# Fitting a nanobody to glutathione S-transferase GST-4.5

Our starting design is a nanobody (VHH) that rests its three binding loops against a patch of helices and loops on the target, glutathione S-transferase GST-4.5 from Rhodobacterales. Every structure and every shift in binding described here is computed, and none has been checked by measurement.

Target sequence: MTARYRLHYAPDNASLVIRLALEELGVAYETVLVDRRARAQKSPAYLALNPAGLIPVLETPGGAVFETGAILLWLADRHGALAPAPDDPARGTLLKWLFFLSNTLHPAMRMIFYPDQYAGADIDAQARLRTHMQTEAARHLDTLEAAASAHPDLFSGTTPSVIGLYLGPALRWLALYPAGETGWFDLARWPVLQAMAQALETRASASTAARAEGLGSAPFTAPTPADPPEGAAL

Starting design: EVQLVESGGGVVQPGRSLRLSCAASGFSIRYHLMHWVRQAPGKGLEWIGNIYHDGETEYNPSLKSLVTISRDDSTNTLYLQMNSLRAEDTAIYYCARGPLTKSFKAYWGKGTLVTVSS

Backbone model:
């Protein structure tokens, strides 16, 4: 039977979030490796799917969807799991924390990882941006820690929503990137998020993703650099 | 409270058609993934098909030509149309809401019995 979904991915990239969601949903999908070393995400074929040239893209029977948060919400609504439905009283709370992850936390993380893409070529400006955004990311994690305490169902690691499936990988990336400059990040500072991530990484979805992308046995709480069977994380 | 109540089962002759209903309450069917599943005597559960929130359907390939799933959002009711019924279609028919994986607890109806017999 032909898979209904095709996930365009690179190891240990934002596509990991979508792989976890697809695995939790138990839906058929195939993967298409994006060769980052060859800059395949900037190829004409890929740009026809996502004009931003970023990973991930999910091809669906109705067309390609891009933006990690949009794909998550689209999948959750289509399959009736991982998020409160539009008629659920908790829907607004889900939306605000999903968009906090997409619009506030994740952009701060990208500025830490790729300051040249935001500050331009000036090395001193890049260093100032990275340092400032490390402080801001920590503040955002304080906000998320409080939210997880207030909304344990949405931030559950044992019955996960799109929130946890996005945040688990985010915590991984903050611990790993950029290499040699992660001393500011200590997951133990956020014990509710740590407990959520610990529960998430024992799930079958996490085990499957870790094998497929070389993420190690504790991919979110004690991450090691990806050692994937194919492709490259950077 | 989420409730699903199937109806329309009974004894029907081979070759005839039958439409089953699933009345939903406690939620709006229009926003949810819904399934039909059956269990023949002494057999495991067999997935018949689903309907997505946008109205798109999928079917078990072995049953695709014989069944149609639809819904009426105004009455909050899911339907299964079965055609050209055979003795092997004798089963308890269930509707369910949500993904049918062990990661999630789907909501199930009580089932309605269909007996295809001369």
């Amino acid at each position: 039977m032909t898979a209904r979904y095709r996930l365009h991915y690179a190891p240990d990239n934002a596509s990991l979030v979508i792989r976890l969601a697809l695995e939790e949903l138990g839906v058929a999908y195939e993967t298409v490796l994006v060769d980052r070393r060859a800059r395949a995400q900037k190829s004409p074929a890929y740009l026809a799917l996502n004009p931003a040239g970023l990973i991930p893209v999910l091809e669906t029977p109705g067309g390609a969807v891009f933006e990690t948060g949009a794909i998550l919400l689209w999948l959750a609504d289509r399959h009736g799991a991982l998020a409160p439905a539009p008629d659920d009283p908790a829907r607004g709370t889900l939306l605000k924390w999903l968009f906090f992850l997409s619009n506030t936390l994740h952009p701060a993380m990208r500025m830490i990882f790729y300051p040249d893409q935001y500050a331009g070529a000036d090395i001193d400006a890049q260093a100032r941006l990275r340092t400032h955004m490390q402080t801001e990311a920590a503040r955002h994690l304080d906000t998320l820690e409080a939210a997880a305490s207030a909304h344990p169902d949405l931030f559950s690691g044992t019955t996960p929503s799109v929130i946890g499936l996005y945040l688990g990988p985010a915590l991984r990336w903050l611990a790993l990137y950029p290499a040699g400059e992660t001393g500011w990040f200590d997951l133990a500072r956020w014990p509710v998020l740590q407990a959520m991530a610990q529960a998430l990484e024992t799930r079958a979805s996490a085990s499957t993703a870790a094998r497929a992308e070389g993420l190690g046995s504790a991919p979110f709480t004690a991450p090691t650099p990806a050692d994937p069977p194919e492709g490259a994380a950077l | 409270e989420v409730q699903l109540v199937e109806s329309g089962g009974g004894v029907v002759q081979p070759g005839r058609s039958l439409r089953l209903s699933c009345a939903a309450s406690g939620f709006s069917i229009r926003y949810h993934l819904m399934h039909w599943v059956r269990q023949a005597p002494g057999k495991g559960l067999e997935w018949i098909g689903n309907i997505y929130h946008d109205g798109e359907t999928e079917y078990n390939p072995s049953l695709k030509s014989l069944v149609t799933i639809s819904r009426d959002d105004s009455t909050n009711t899911l339907y299964l149309q079965m055609n050209s019924l055979r003795a092997e279609d004798t089963a308890i028919y269930y509707c369910a809401r949500g993904p049918l994986t062990k990661s999630f607890k789907a909501y199930w109806g009580k089932g309605t019995l269909v007996t295809v017999s001369s």

Numbering runs sequentially along each chain, without an antibody scheme. In the binder's CDR1, the backbone of Ser28 hydrogen-bonds to target Asp87, Tyr31 lies against target Pro86 and Asp87, and Leu33 meets target His79. In CDR2, Tyr52 covers target Arg78 and His79, while His53 touches target Asp77 and Arg78. The same loop supplies salt bridges, from Asp54 and Glu56 to target Arg78 and from Glu56 and Glu58 to target Arg4. In CDR3, Pro99 sits on target Ala81, and Phe104 nestles against target Glu24, Ala81 and Leu82.

All changes are to the binder. Each trial builds on the current lead and is judged against it, beginning with this design.

## Trial 1: Tyr31Gly/His53Tyr

Would Tyr31Gly/His53Tyr help or hurt the interaction with the target?

Result: Hurt, and badly, the prediction says.

Glycine removes the ring that lies on target Pro86 and Asp87, while tyrosine puts a larger ring beside target Asp77 and Arg78. Lost packing or crowding could be responsible, but the variant cannot be placed reliably on the target. Neither change is kept.

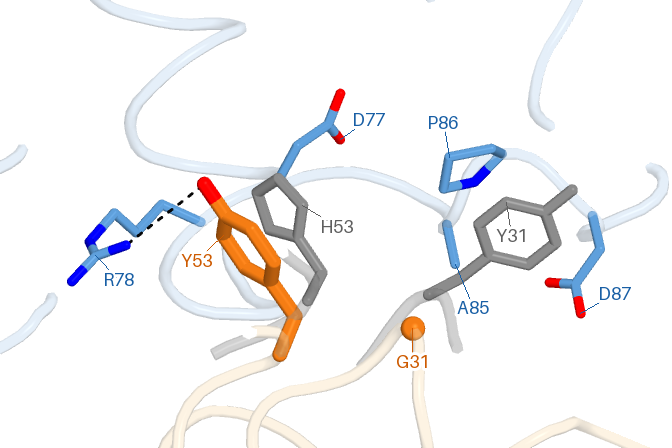
Tyr31Gly and His53Tyr near target Asp77, Arg78, Pro86 and Asp87, with old side chains in gray, new ones in orange and target residues in blue. These views use one predicted model apiece and draw its polar contacts as dashes; the text follows the consensus of the predictions, so the two can differ.

## Trial 2: Tyr31Arg/Asp54Ala

Is binding to the target preserved in the Tyr31Arg/Asp54Ala variant?

Result: No, predicted binding is sharply reduced.

Arginine could in principle pair with target Asp87, but no dependable binding arrangement emerges. The binder gives up both its ring against target Pro86 and the Asp54 salt bridge to target Arg78, and either loss may matter.

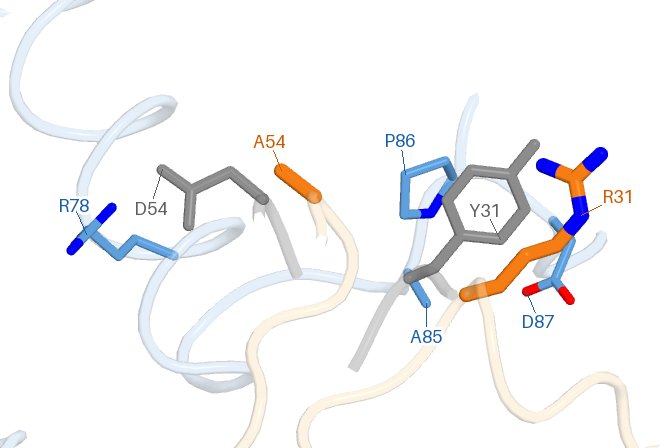
Tyr31Arg and Asp54Ala with target Arg78, Pro86 and Asp87.

## Trial 3: Tyr31Thr/Thr101Asn

Does Tyr31Thr/Thr101Asn disrupt the binder's association with the target?

Result: Yes, modelled association is severely disrupted.

Binder Thr101 only grazes target Glu24, Leu25 and Gly26, so suspicion falls on position 31, where threonine is probably too short to cover target Pro86 and Asp87. That remains an inference, since the changes come together and the variant's placement is uncertain.

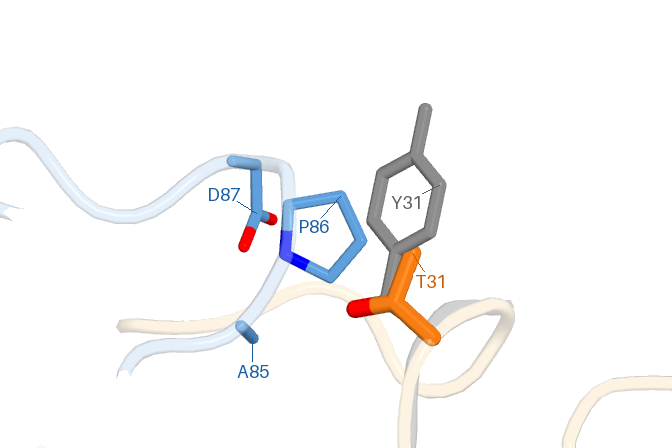
Tyr31Thr beside target Ala85, Pro86 and Asp87.

## Trial 4: Leu33Tyr

Is Leu33Tyr an upgrade?

Result: No, it is a large predicted downgrade.

Both leucine and tyrosine lie against target His79, so the contacts alone do not explain the drop. Perhaps this spot accommodates a compact, branched side chain more easily than a long, rigid ring.

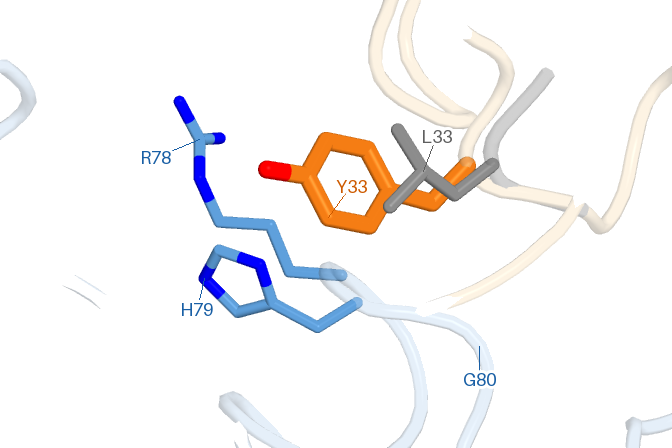
Leu33Tyr with target Arg78, His79 and Gly80.

## Trial 5: Phe104Tyr

Does the Phe104Tyr variant lose or gain affinity relative to the current lead?

Result: Neither, as its computed affinity is about the same.

Tyrosine keeps the contact with target Ala81 and hydrogen-bonds to the backbone of target Gly80, but gives up phenylalanine's packing against target Glu24 and Leu82. Gain and loss seem to cancel, and Phe104 stays.

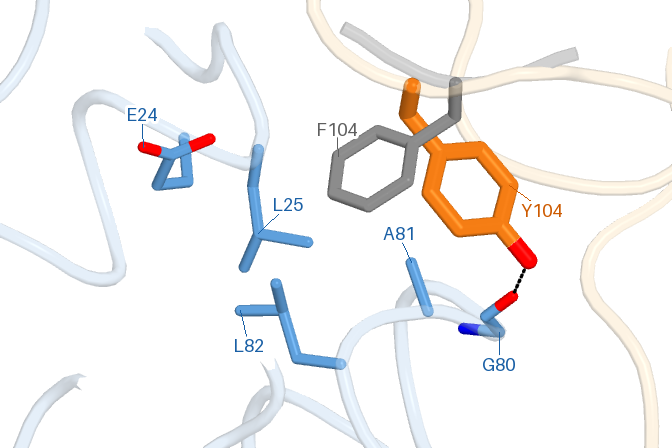
Phe104Tyr among target Glu24, Gly80, Ala81 and Leu82.

## Trial 6: Leu33Asp

Would Leu33Asp help or hurt the interaction?

Result: It is predicted to hurt a great deal.

The hydrophobic side chain against target His79 becomes a short, charged one, and the binder no longer settles into a trustworthy pose. Burying a carboxylate means stripping away its water, a cost that the neighbouring histidine may not repay.

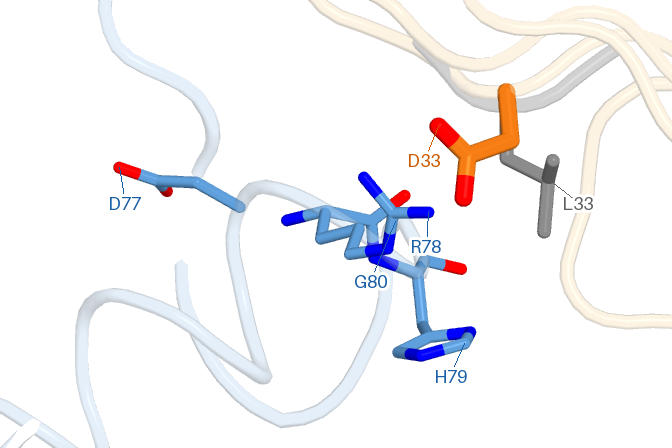
Leu33Asp, laid onto the earlier design's pose, with target Asp77, Arg78 and His79.

## Trial 7: Leu33Thr/Glu56Asn

Does binding survive in the Leu33Thr/Glu56Asn variant?

Result: It is greatly reduced in the prediction.

Threonine offers target His79 less nonpolar surface than leucine does, and neutral asparagine cannot reproduce the salt bridges from binder Glu56 to target Arg4 and Arg78. Both are plausible costs, though there is no reliable structure to inspect.

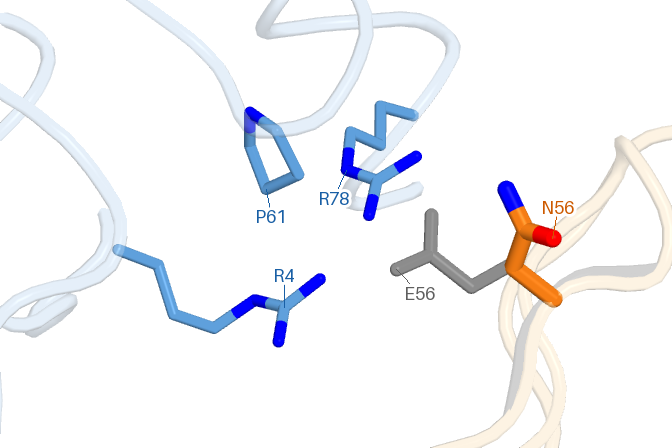
Glu56Asn, overlaid on the earlier design's pose, with target Arg4, Pro61 and Arg78.

## Trial 8: Asp54Gln/Glu56Gln

Does Asp54Gln/Glu56Gln disrupt association with the target?

Result: Yes, a major disruption is predicted.

Both binder acids form salt bridges with target Arg78, and Glu56 also reaches target Arg4. Glutamine can still hydrogen-bond but carries no charge. The variant's position on the target becomes uncertain, suggesting that polarity alone is not enough opposite these arginines.

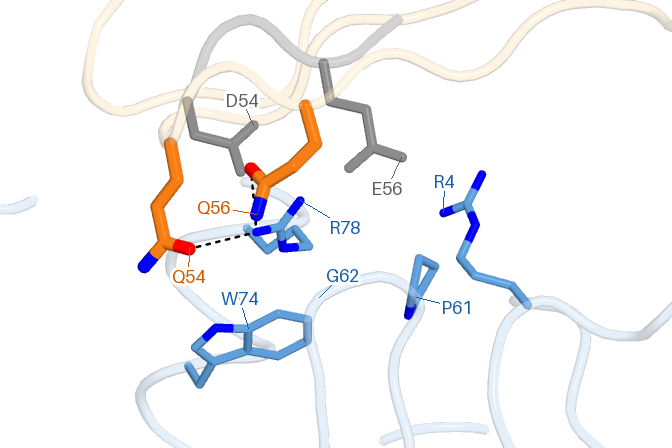
Asp54Gln and Glu56Gln with target Arg4, Trp74 and Arg78.

## Trial 9: Tyr31Phe/His53Asn

Is Tyr31Phe/His53Asn an upgrade?

Result: Yes, a predicted upgrade, and it becomes the current lead.

Phenylalanine keeps the packing against target Pro86 and Asp87, so that contact needs no hydroxyl. Asn53 exchanges histidine's packing against target Asp77 and Arg78 for a hydrogen bond to the Asp77 backbone, a task well suited to a small amide. Binder His32 also gains a hydrogen bond to target Asp87. Both changes carry forward, and neither can claim the credit alone.

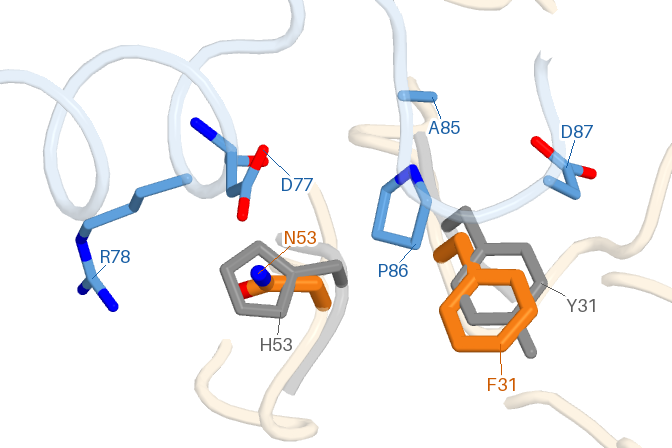
Tyr31Phe and His53Asn with target Asp77, Arg78, Pro86 and Asp87.

## Trial 10: Tyr52Asn

Can you tell whether Tyr52Asn loses or gains affinity relative to the current lead?

Result: It loses heavily in predicted affinity.

Binder Tyr52 spreads its ring over target Arg78 and His79, whose flat groups make good partners for an aromatic face. Asparagine probably cannot cover that surface, and the variant yields no convincing complex.

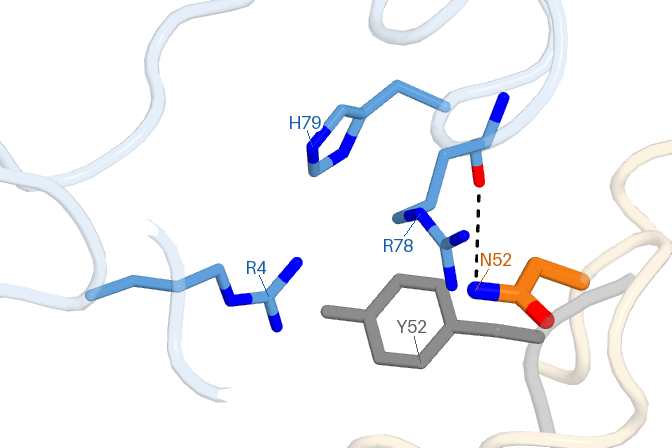
Tyr52Asn near target Arg4, Arg78 and His79.

## Trial 11: His32Trp

Would His32Trp help or hurt?

Result: Hurt, according to the prediction.

Tryptophan finds new packing against target Gly80 and Ala85 but sacrifices histidine's hydrogen bond to target Asp87. A polar link to that acid appears to be worth more than the added surface, so the current lead stands.

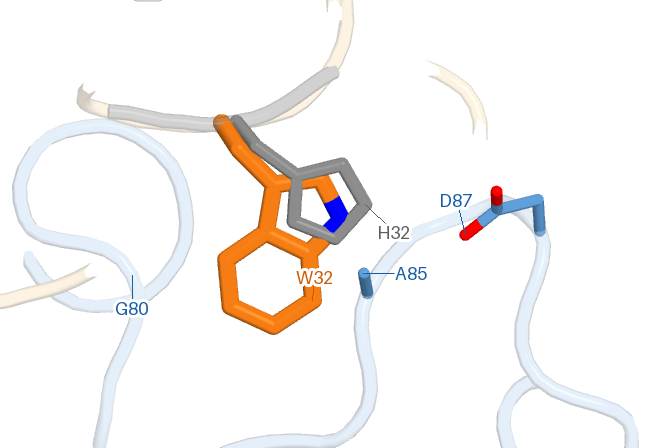
His32Trp with target Gly80, Ala85 and Asp87.

## Trial 12: Ser103Asn

Is binding preserved in the Ser103Asn variant?

Result: Predicted binding is preserved and improved.

In CDR3, serine only brushes target Glu24, whereas asparagine reaches farther and hydrogen-bonds to that residue's backbone. This change is made alone, so the gain belongs to it, most likely through the new bond. Asn103 joins the current lead.

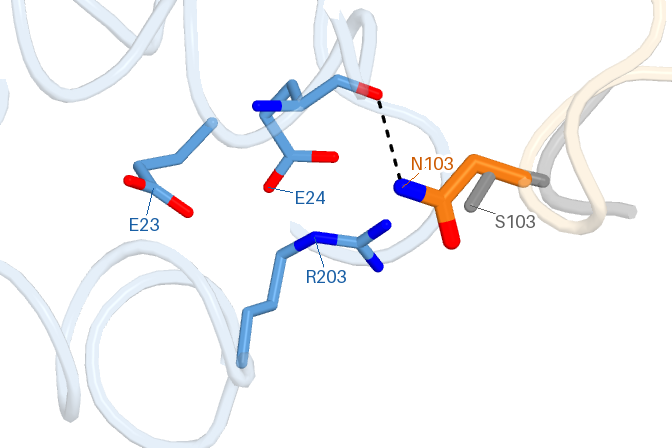
Ser103Asn beside target Glu23, Glu24 and Arg203.

## Trial 13: Phe27Asn/Leu33Trp

Does Phe27Asn/Leu33Trp disrupt the association?

Result: Yes, the computed association is much weaker.

Binder position 27 hardly reaches target Asp87 before or after. Trp33 still meets target His79, but binder His32 loses its bond to target Asp87, and binder Pro99 loses a contact with target Gly80. The bulky ring may displace its neighbours, in keeping with Leu33Tyr, although removing Phe27 could also unsettle CDR1.

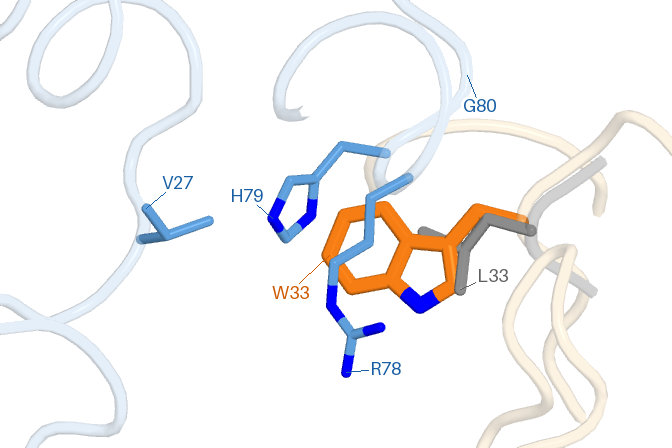
Leu33Trp with target Val27, Arg78, His79 and Gly80.

## Trial 14: Phe27Leu/Phe104Leu

Is Phe27Leu/Phe104Leu an upgrade?

Result: No, it is modelled as a downgrade.

Leu27 makes no lasting contact with the target. Leu104 still touches target Glu24, Leu25 and Leu82 but no longer Ala81. Binder Asn103 now leans on target Glu24 and shifts its hydrogen bond to the Glu23 backbone, while binder Thr101 meets target Leu25. The links from binder His32 to target Asp87 and binder Pro99 to target Gly80 disappear. A smaller residue at 104 may let CDR3 slip, but either change could contribute.

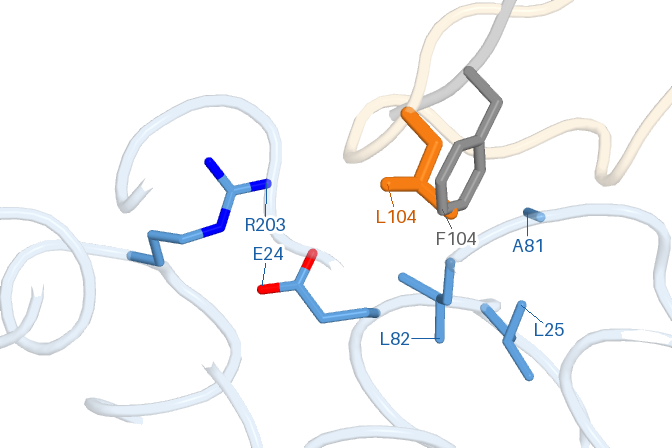
Phe104Leu among target Glu24, Leu25, Ala81 and Leu82.

## Trial 15: Ser28Ile/His32Arg

Does the Ser28Ile/His32Arg variant lose or gain affinity against the current lead?

Result: It gains predicted affinity, and both changes are kept.

Ile28 retains the backbone hydrogen bond to target Asp87 and adds packing against it. Arg32 replaces histidine's hydrogen bond with a salt bridge to the same acid while lying along target Ala85, so it supplies packing without giving up the polar link as tryptophan does. Binder Thr101 gains a hydrogen bond to the backbone of target Leu25 and contact with Gly26, although binder Pro99 leaves target Gly80. Charge pairing is an appealing explanation, but the two changes are not tested separately.

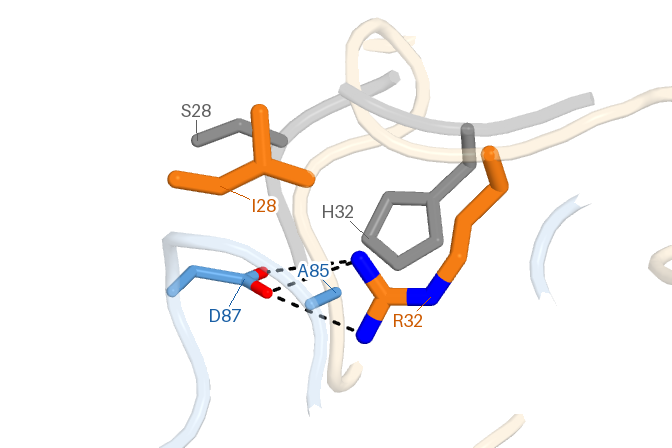
Ser28Ile and His32Arg with target Ala85 and Asp87.

## Trial 16: Tyr52Glu

Would Tyr52Glu help or hurt the interaction with the target?

Result: Hurt, by a wide predicted margin.

Glutamate stays in contact with target Arg78 and forms salt bridges to it and to Arg4. Yet binder Glu56 loses its own bridge to Arg78, and binder Thr101 loses its hydrogen bond to target Leu25 and its contact with Gly26, while binder Pro99 regains target Gly80. The new acid may simply compete with its neighbours. Together with Tyr52Asn, this suggests that the ring matters here, and Tyr52 stays.

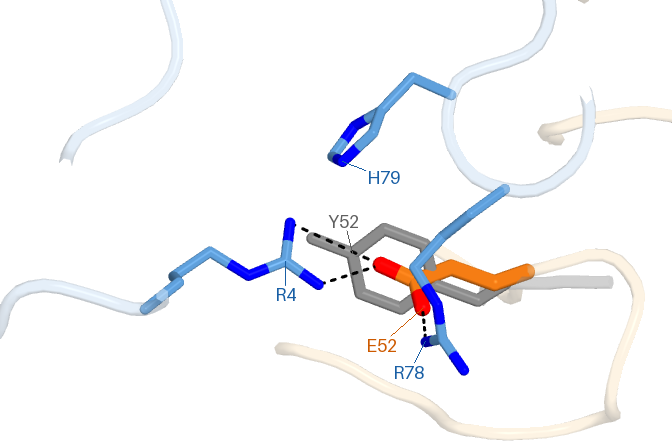
Tyr52Glu near target Arg4, Arg78 and His79.

## The final design

The best design overall comes from trial 15 and carries Ser28Ile/Tyr31Phe/His32Arg/His53Asn/Ser103Asn. It is predicted to bind far better than the starting design, and its interface is modelled with confidence.

Final sequence: EVQLVESGGGVVQPGRSLRLSCAASGFIIRFRLMHWVRQAPGKGLEWIGNIYNDGETEYNPSLKSLVTISRDDSTNTLYLQMNSLRAEDTAIYYCARGPLTKNFKAYWGKGTLVTVSS

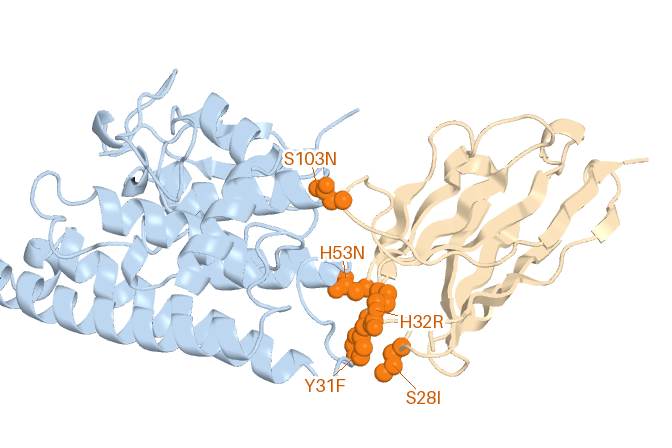
The whole final complex, with the target in pale blue, the binder in pale orange and the side chains that differ from the start as orange spheres.

## What does this target want from a binder?

At the target's Ala85 to Asp87 loop, the predictions favor an aromatic ring at binder position 31 and a polar partner for the acid at 32, with arginine alongside Ile28 the best combination tried. The case for the ring rests on paired changes.

Around target Asp77, Arg78 and His79, they favor binder leucine at 33, tyrosine at 52 and acids at 54 and 56, though neither acid is tested alone. Asparagine at 53, introduced with Phe31, reaches the target's backbone.

Near target Glu24, Leu25, Ala81 and Leu82, they favor binder asparagine at 103 and an aromatic ring at 104, where phenylalanine and tyrosine fare alike. Binder Pro99 and Thr101 add supporting contacts.

The predictions discourage bulky rings or small polar residues at 33, tryptophan at 32, removing the rings at 31 or 52, and neutralizing the acids facing target Arg78. They favor new polar bonds added while the central packing stays intact.